# Reshaping a minibinder for a Hyphomicrobiales DUF985 protein

The target is a DUF985 domain-containing protein from Hyphomicrobiales.

Target sequence: MPAQTWDDIAPDMALADVAAKLRLHQHGDGHFENSETAGQRLVLLGAGDLLAWQRQNAATTWTWVAGAALALSVSADGHDAQAFHLNNGDDTVAVDIGVWHTCETLGRWSLIAITCPATGQPETEYATPDWYPVPRRATDS

Starting binder sequence: RRELRMLKERRDMLEDELLKLQRQQREARRAGDAKRAAEVDEAISMYDDESLETLAEIKRVKAQ

Predicted starting complex, target first:
Amino acid sequence: MPAQTWDDIAPDMALADVAAKLRLHQHGDGHFENSETAGQRLVLLGAGDLLAWQRQNAATTWTWVAGAALALSVSADGHDAQAFHLNNGDDTVAVDIGVWHTCETLGRWSLIAITCPATGQPETEYATPDWYPVPRRATDS
Amino acid sequence: RRELRMLKERRDMLEDELLKLQRQQREARRAGDAKRAAEVDEAISMYDDESLETLAEIKRVKAQ
């Protein structure tokens, strides 16, 4: 019976060593992910990495695994945004279907597990490159 | 002792500072200011060390 353990992932490890140990692959924007697996993604973000704003056609659950805390920003309406800090005390948050989101590490790197339903394959819609939510002003409503 | 609440407050404060530093790092990189980007990276490392230590202490207290 295999048990998944993260005990071997220490916060003082270099990002490249974490990626190699977990066999993660680097993407065009610099962050690392595991190969596609059913229902779970491992994401490794380094300092300065900021994912393009995106949304999926399925709900996902984000779980902090190791490293620095993660700031996950969400926007359901494309105007107001809020952030959750995922850390060893508040390690899980749900992102509902269709909600815009992005994330960044709050340190040198963060390792996060993202889970989605086993049925269907989620599709990701990326915002245009420079898009981000813009709050409505009271006078400009 | 109720040290856990104080540790969580310290954790939250450090994470807020780190969020500001990540923003400053990206701004410096976009401006092509390599000297400032390196200074911000060093600050990130220092605050990250304190944040990781605080997270470890929270874990130790919870294990008791």
């Amino acid at each position: 019976m295999p048990a998944q353990t993260w005990d071997d992932i220490a916060p003082d490890m270099a990002l490249a060593d974490v990626a190699a140990k977990l066999r993660l692959h680097q993407h065009g924007d610099g962050h690392f992910e595991n190969s596609e697996t059913a229902g779970q993604r491992l994401v490794l973000l380094g300092a300065g990495d900021l994912l393009a704003w995106q949304r999926q056609n399925a709900a996902t659950t984000w779980t902090w695994v190791a490293g620095a805390a993660l700031a996950l920003s969400v926007s359901a309406d494309g105007h107001d945004a809020q952030a959750f800090h995922l850390n060893n005390g508040d390690d899980t948050v749900a992102v509902d279907i269709g909600v815009w989101h992005t994330c960044e590490t709050l340190g040198r790197w963060s390792l996060i597990a993202i889970t989605c339903p086993a049925t269907g394959q989620p599709e990701t819609e990326y915002a245009t490159p420079d898009w981000y939510p813009v709050p409505r002003r009271a006078t400009d409503s | 002792r109720r040290e856990l609440r104080m540790l969580k407050e310290r954790r939250d404060m450090l994470e807020d500072e780190l969020l500001k530093l990540q923003r400053q790092q990206r701004e410096a990189r976009r401006a092509g200011d390599a000297k400032r980007a390196a200074e911000v990276d060093e600050a990130i490392s220092m605050y990250d060390d304190e944040s990781l230590e605080t997270l470890a202490e929270i874990k130790r207290v919870k294990a008791q």

Every structure and outcome described here is computed rather than measured.

## Helix 1 near target D90 and H85

Step 1 makes two mutations, R11Q and K62Y, in the starting binder, which is our first reference. Binder R11 forms a salt bridge with target D90, while K62 has no lasting contact. The variant's predicted affinity comes out far behind, and it cannot be placed reliably on the target. The lost bridge may matter, but the two mutations cannot be judged separately. Neither is kept.

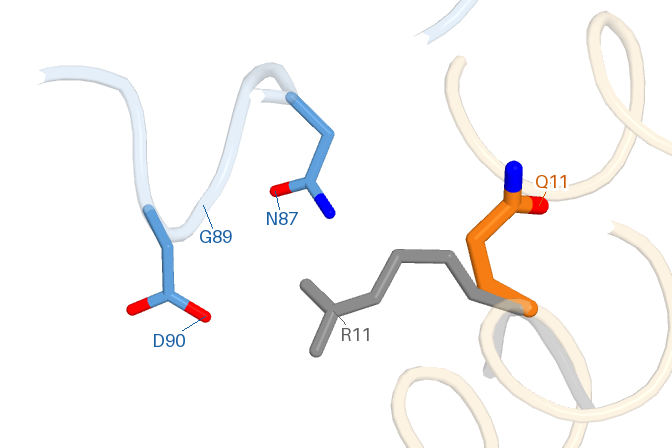
R11Q is overlaid on the reference pose near target N87 and D90, with the old side chain gray, the new one orange and target residues blue. Each close-up shows one of several predicted models, with close polar atoms joined by dashes; the text counts only contacts that most of the models share.

Step 2 pairs E15T with D16L. Binder E15 hydrogen-bonds to target H85 and rests against H85 and L106, while D16 only grazes H85. Together the changes sharply decrease predicted affinity, leave the binding mode uncertain and are dropped. Threonine may be too short to replace glutamate, though either mutation could be responsible.

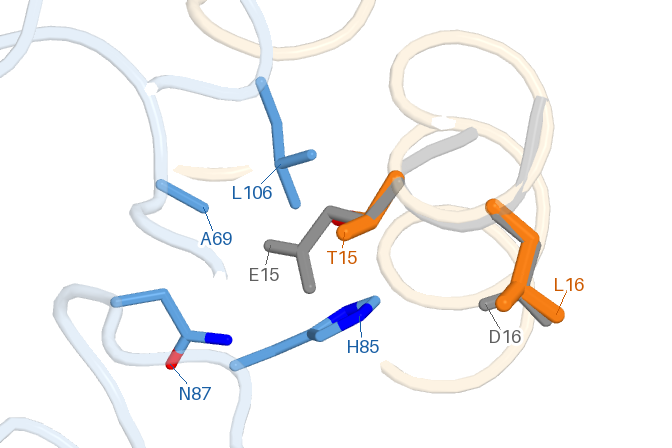
E15T and D16L are overlaid on the reference pose beside target H85 and L106.

## Around target R108, N88 and H85

Step 3 tries D48W on helix 2. Binder D48 lies against target G107 and R108, making both a salt bridge with R108 and a hydrogen bond to its backbone. The short version: much worse binding is expected, so D48 stays. No dependable complex emerges, plausibly because tryptophan removes the charge and crowds a closely fitted site.

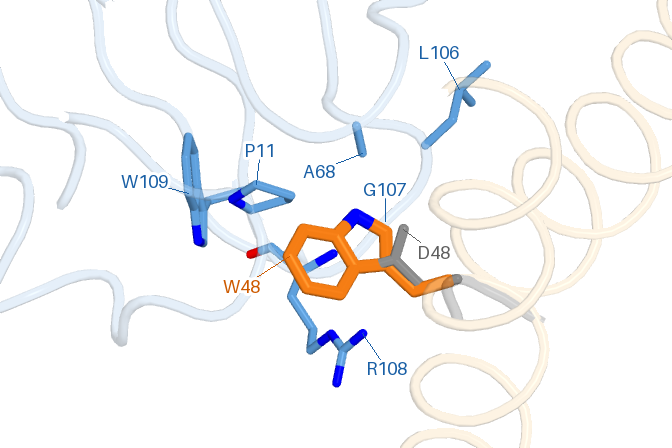
D48W is superimposed on the reference pose near target G107 and R108.

Step 4 reverses a charge with K59E, where the binder's lysine just brushes target N88. The variant is predicted to be a far weaker binder than the reference and is set aside. Its placement is uncertain, and so faint a contact does not explain the loss.

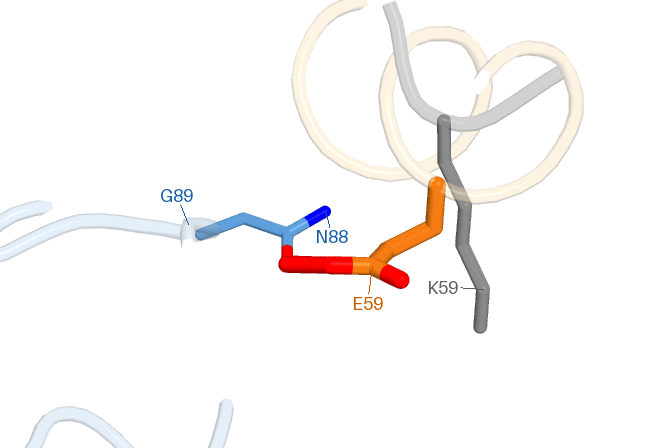
K59E is shown with target N88 and G89.

Step 5 makes D16L alone, at the fringe of target H85. Predicted binding is far down against the reference, with no reliable pose, so D16 stays. Its slight contact offers little explanation. Since this mutation suffices for a large loss, step 2 tells us nothing certain about E15T.

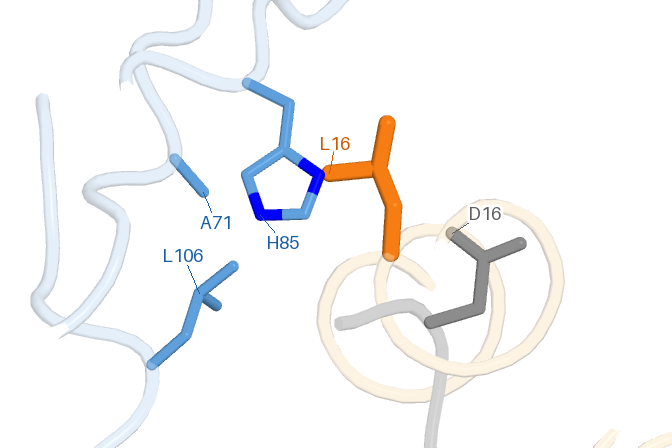
D16L appears with target A71, H85 and L106.

## The target loops at G48 and G107

Step 6 introduces I44W, where the binder's helix 2 leans on target G107. Predicted affinity comes out about even, and the reference keeps I44. The tryptophan reaches both G107 and R108 of the target. Meanwhile, binder Q22 trades its hydrogen bonds to the G48 and G107 backbones and its packing against T105 for a hydrogen bond to E104 and contact with L106. These gains and losses may cancel.

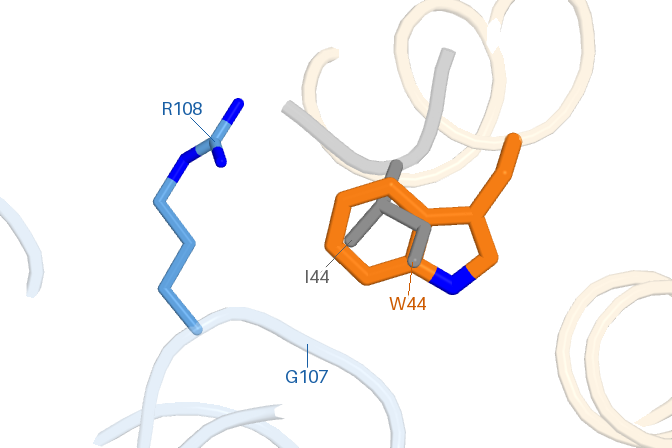
I44W is shown beside target G107 and R108.

Step 7 tests Q22E on helix 1. Binder Q22 nestles against target A47 and T105 and hydrogen-bonds to the backbones of G48, T105 and G107. The change greatly decreases modelled affinity, gives no trustworthy complex and is discarded. Glutamate has nearly the same shape but cannot donate hydrogen bonds, so it probably leaves backbone carbonyls unsatisfied while placing a negative charge among them.

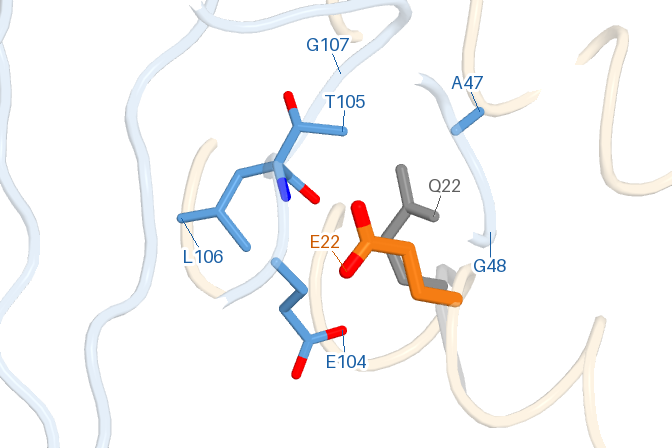
Q22E is overlaid on the reference pose among target A47, G48, T105 and G107.

## The rim at target N87 and G48

Step 8 makes L55R on helix 2. Binder L55 touches target N87, and its backbone hydrogen-bonds to N88. In short, better binding is predicted, and this variant becomes the reference. R55 still lies against N87 and now hydrogen-bonds to the backbones of target G67 and N87. Arginine's reach and multiple donors probably suit the carbonyls of these loops, which a leucine side chain cannot bond with.

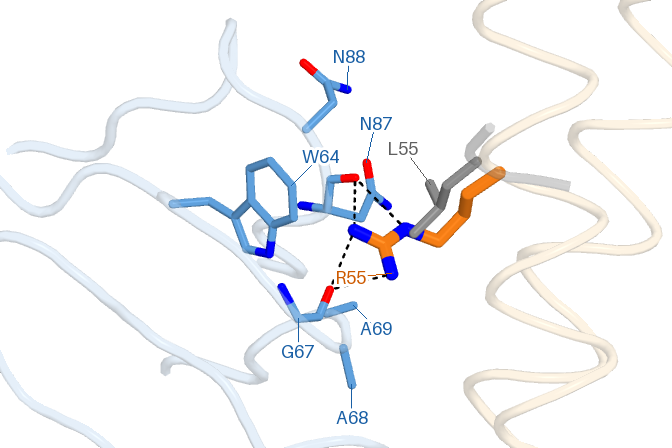
L55R is shown among target W64, G67, N87 and N88.

Step 9 tries Q25L. Binder Q25, hydrogen-bonded to the target G48 backbone in the starting design, only skims that residue in the current reference. The variant is modelled as a stronger binder and takes over as the reference. L25 settles against target A47 and G48, suggesting that this small patch is better served by nonpolar cover than by a marginal polar contact.

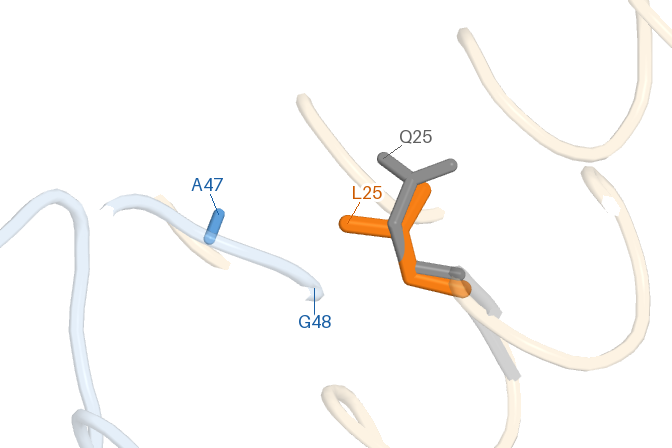
Q25L appears next to target A47 and G48.

## Along helix 1, toward target L106 and E104

Step 10 makes D12A at a binder position with no consistent target contact. Predicted binding is flat against the reference, so D12 remains. Alanine finds no partner either, as might be expected outside the interface.

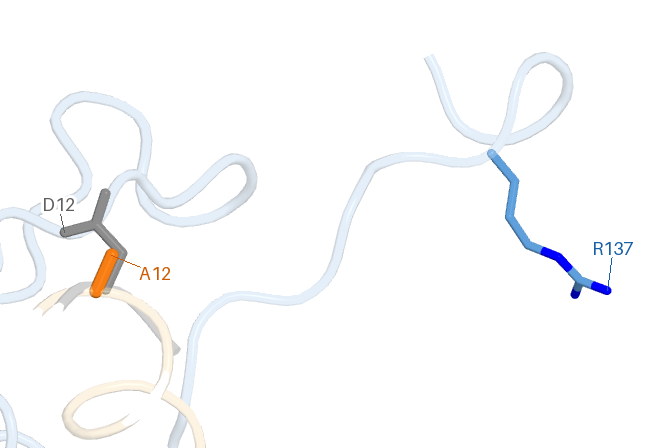
D12A is shown with target R137.

Step 11 combines R1S and L18E. Binder R1 has no stable contact, while L18 rests on target L106. Predicted affinity comes out ahead, and both mutations enter the reference. S1 stays free, E18 still rests on L106, and binder Q22 now touches L106 too. That added packing or the more negative overall charge may help, but neither mutation can take the credit alone.

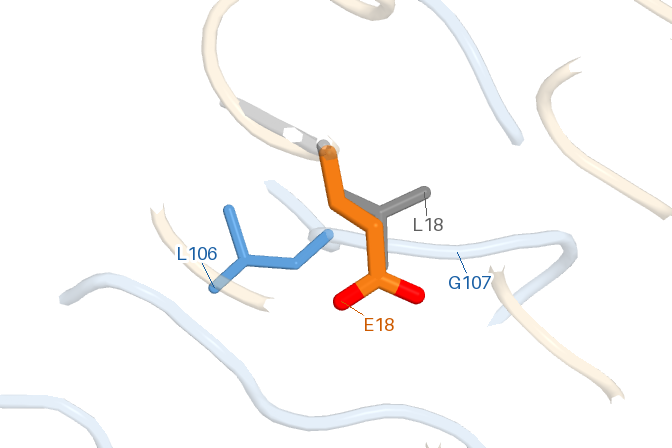
L18E is shown beside target L106 and G107.

Step 12 tests K8E, at a binder lysine that does not steadily engage the target. The change leaves predicted affinity essentially unaltered and is not kept. E8 is equally unengaged, so extra negative charge does not appear helpful everywhere.

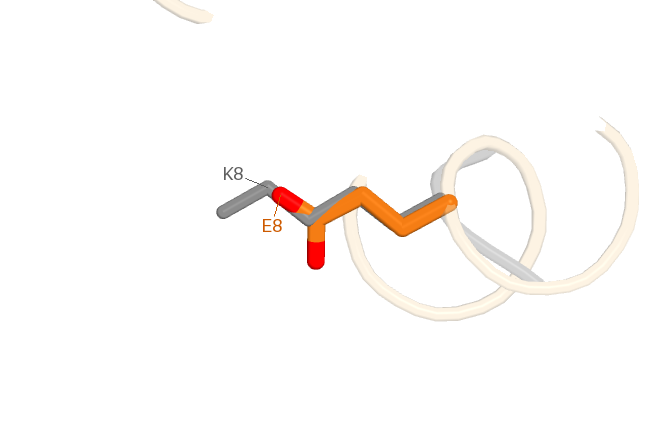
K8E is shown with no target residue near enough to draw.

Step 13 introduces R26M. Binder R26 lies across target G48 and L50 and forms a salt bridge with E104. The short version: far worse predicted binding, so R26 stays. The variant has no well-defined pose. Methionine could mimic arginine's nonpolar stem, which points to the charged tip as the likely missing piece.

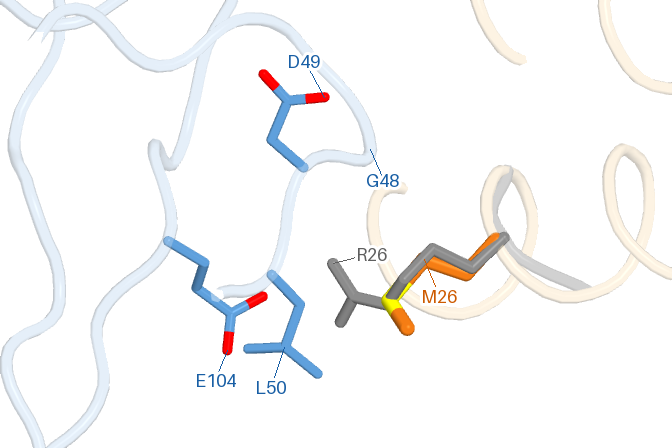
R26M is superimposed on the reference pose near target G48, L50 and E104.

Step 14 makes L19N, replacing a binder leucine that sits against target E104 and L106. This variant is expected to be a much weaker binder, lacks a reliable placement and is dropped. The smaller, polar asparagine probably cannot supply the hydrophobic surface that L106 favors.

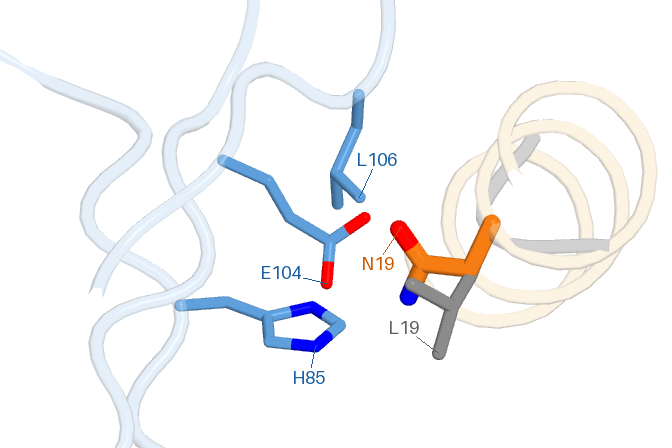
L19N is overlaid on the reference pose by target H85, E104 and L106.

## Both helices around target L106 and R108

Step 15 tries S45D, where the binder's serine lightly touches target R108. Computed binding is about flat, and S45 is retained. D45 packs against R108 without forming a salt bridge, perhaps because binder D48 and D49 already pair with that charge.

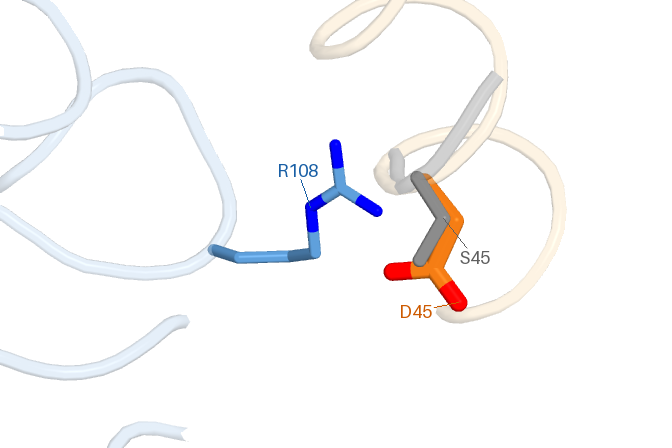
S45D appears beside target R108.

Step 16 pairs R11Y with L19E. In this reference, binder R11 merely grazes target N87, while L19 contacts E104 and L106. Predicted affinity comes out far behind, with no convincing complex, and neither mutation is kept. An acid facing target E104 is a plausible cause and fits step 14, although R11Y may contribute.

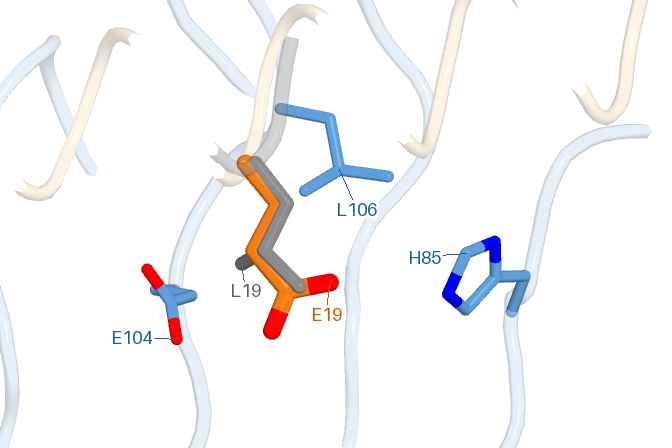
L19E is overlaid on the reference pose near target E104 and L106.

Step 17 combines K8E with E18L, restoring the original leucine. Binder K8 has no regular partner, and E18 lies on target L106. The pair does not appreciably alter predicted affinity, so the reference stands. L18 keeps the contact, while binder Q22 exchanges its packing on L106 for a hydrogen bond to the target T105 backbone. Since K8E alone is neutral, position 18 seems to accept either residue, and the gain in step 11 remains unexplained.

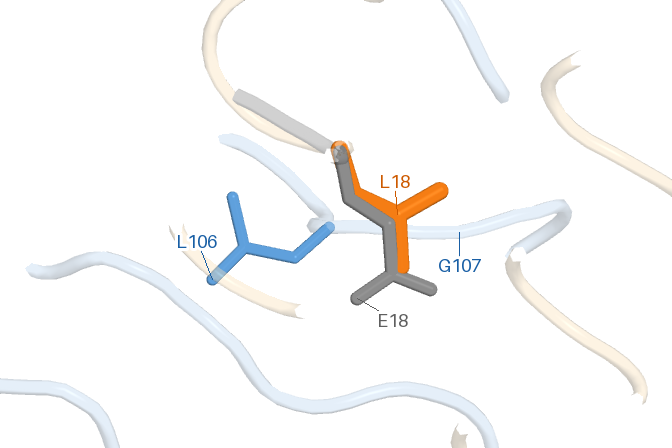
E18L is shown with target L106 and G107.

Step 18 places L52P in helix 2, where the binder's leucine meets target P11. In brief, much worse binding is predicted, and L52 stays. P52 loses that contact. Binder D48 also loses its packing on target G107 and its hydrogen bond to the R108 backbone, and binder D49 loses its salt bridge to R108, although L25 gains contact with target G48. Proline probably distorts the helix that positions both aspartates.

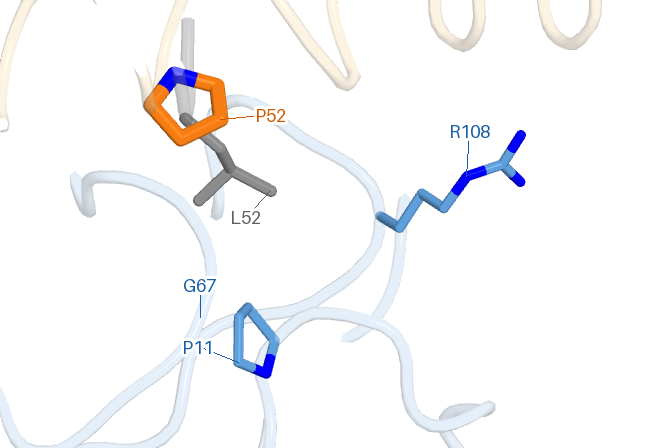
L52P appears with target P11, G67 and R108.

Step 19 combines D48A and E50L. Binder D48 holds target G107 and R108, whereas E50 makes no persistent contact. Predicted binding is sharply down, and both mutations are rejected. A48 scarcely reaches the loop and binder L50 finds no partner, though the backbone of binder S45 gains a hydrogen bond to R108. Losing the aspartate is the likelier cause, in line with step 3, but E50L is not tested alone.

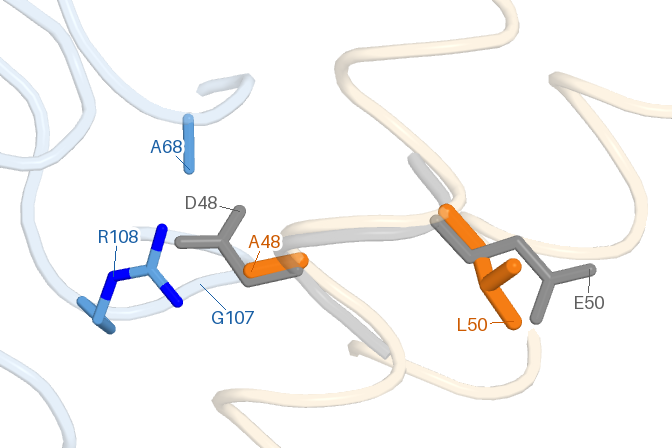
D48A and E50L are shown with target A68, G107 and R108.

## What the target wants from a binder

The best design in the series carries R1S, L18E, Q25L and L55R. Its interface is confidently modelled, and it is predicted to bind far better than the start.

Final binder sequence: SRELRMLKERRDMLEDEELKLQRQLREARRAGDAKRAAEVDEAISMYDDESLETRAEIKRVKAQ

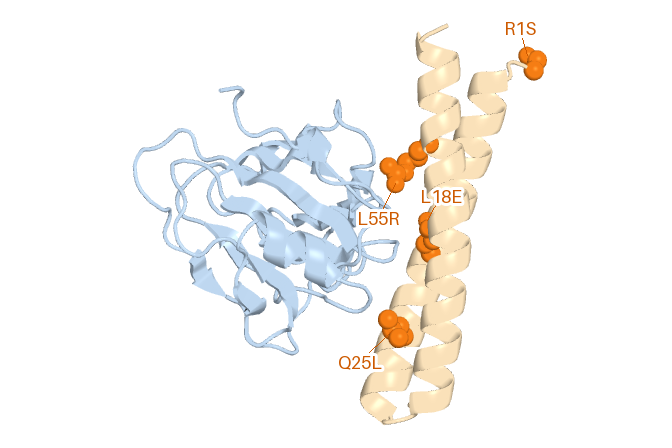
The final complex shows the target in pale blue and the binder in pale orange, with side chains that differ from the start as orange spheres.

On helix 1, the predictions favor a hydrophobic L19 against target L106, a neutral amide at Q22 to bond with the target backbone, and a positive R26 opposite E104. Leucine is preferred to glutamine at position 25, beside target A47. Binder E15 hydrogen-bonds to target H85 and N87, though its contribution is never isolated.

On helix 2, they favor D48 at target R108, accompanied by binder D49, along with L52 against target P11 and a long hydrogen-bond donor, R55, reaching the G67 and N87 backbones.

Binder positions 8, 12, 18, 44 and 45 appear to tolerate the alternatives tried. The predictions argue against polar residues at 19, an acid at 22, removing the charge at 26 or 48, and proline at 52. They also disfavor D16L and K59E, a reminder that a residue with few contacts is not always free to change.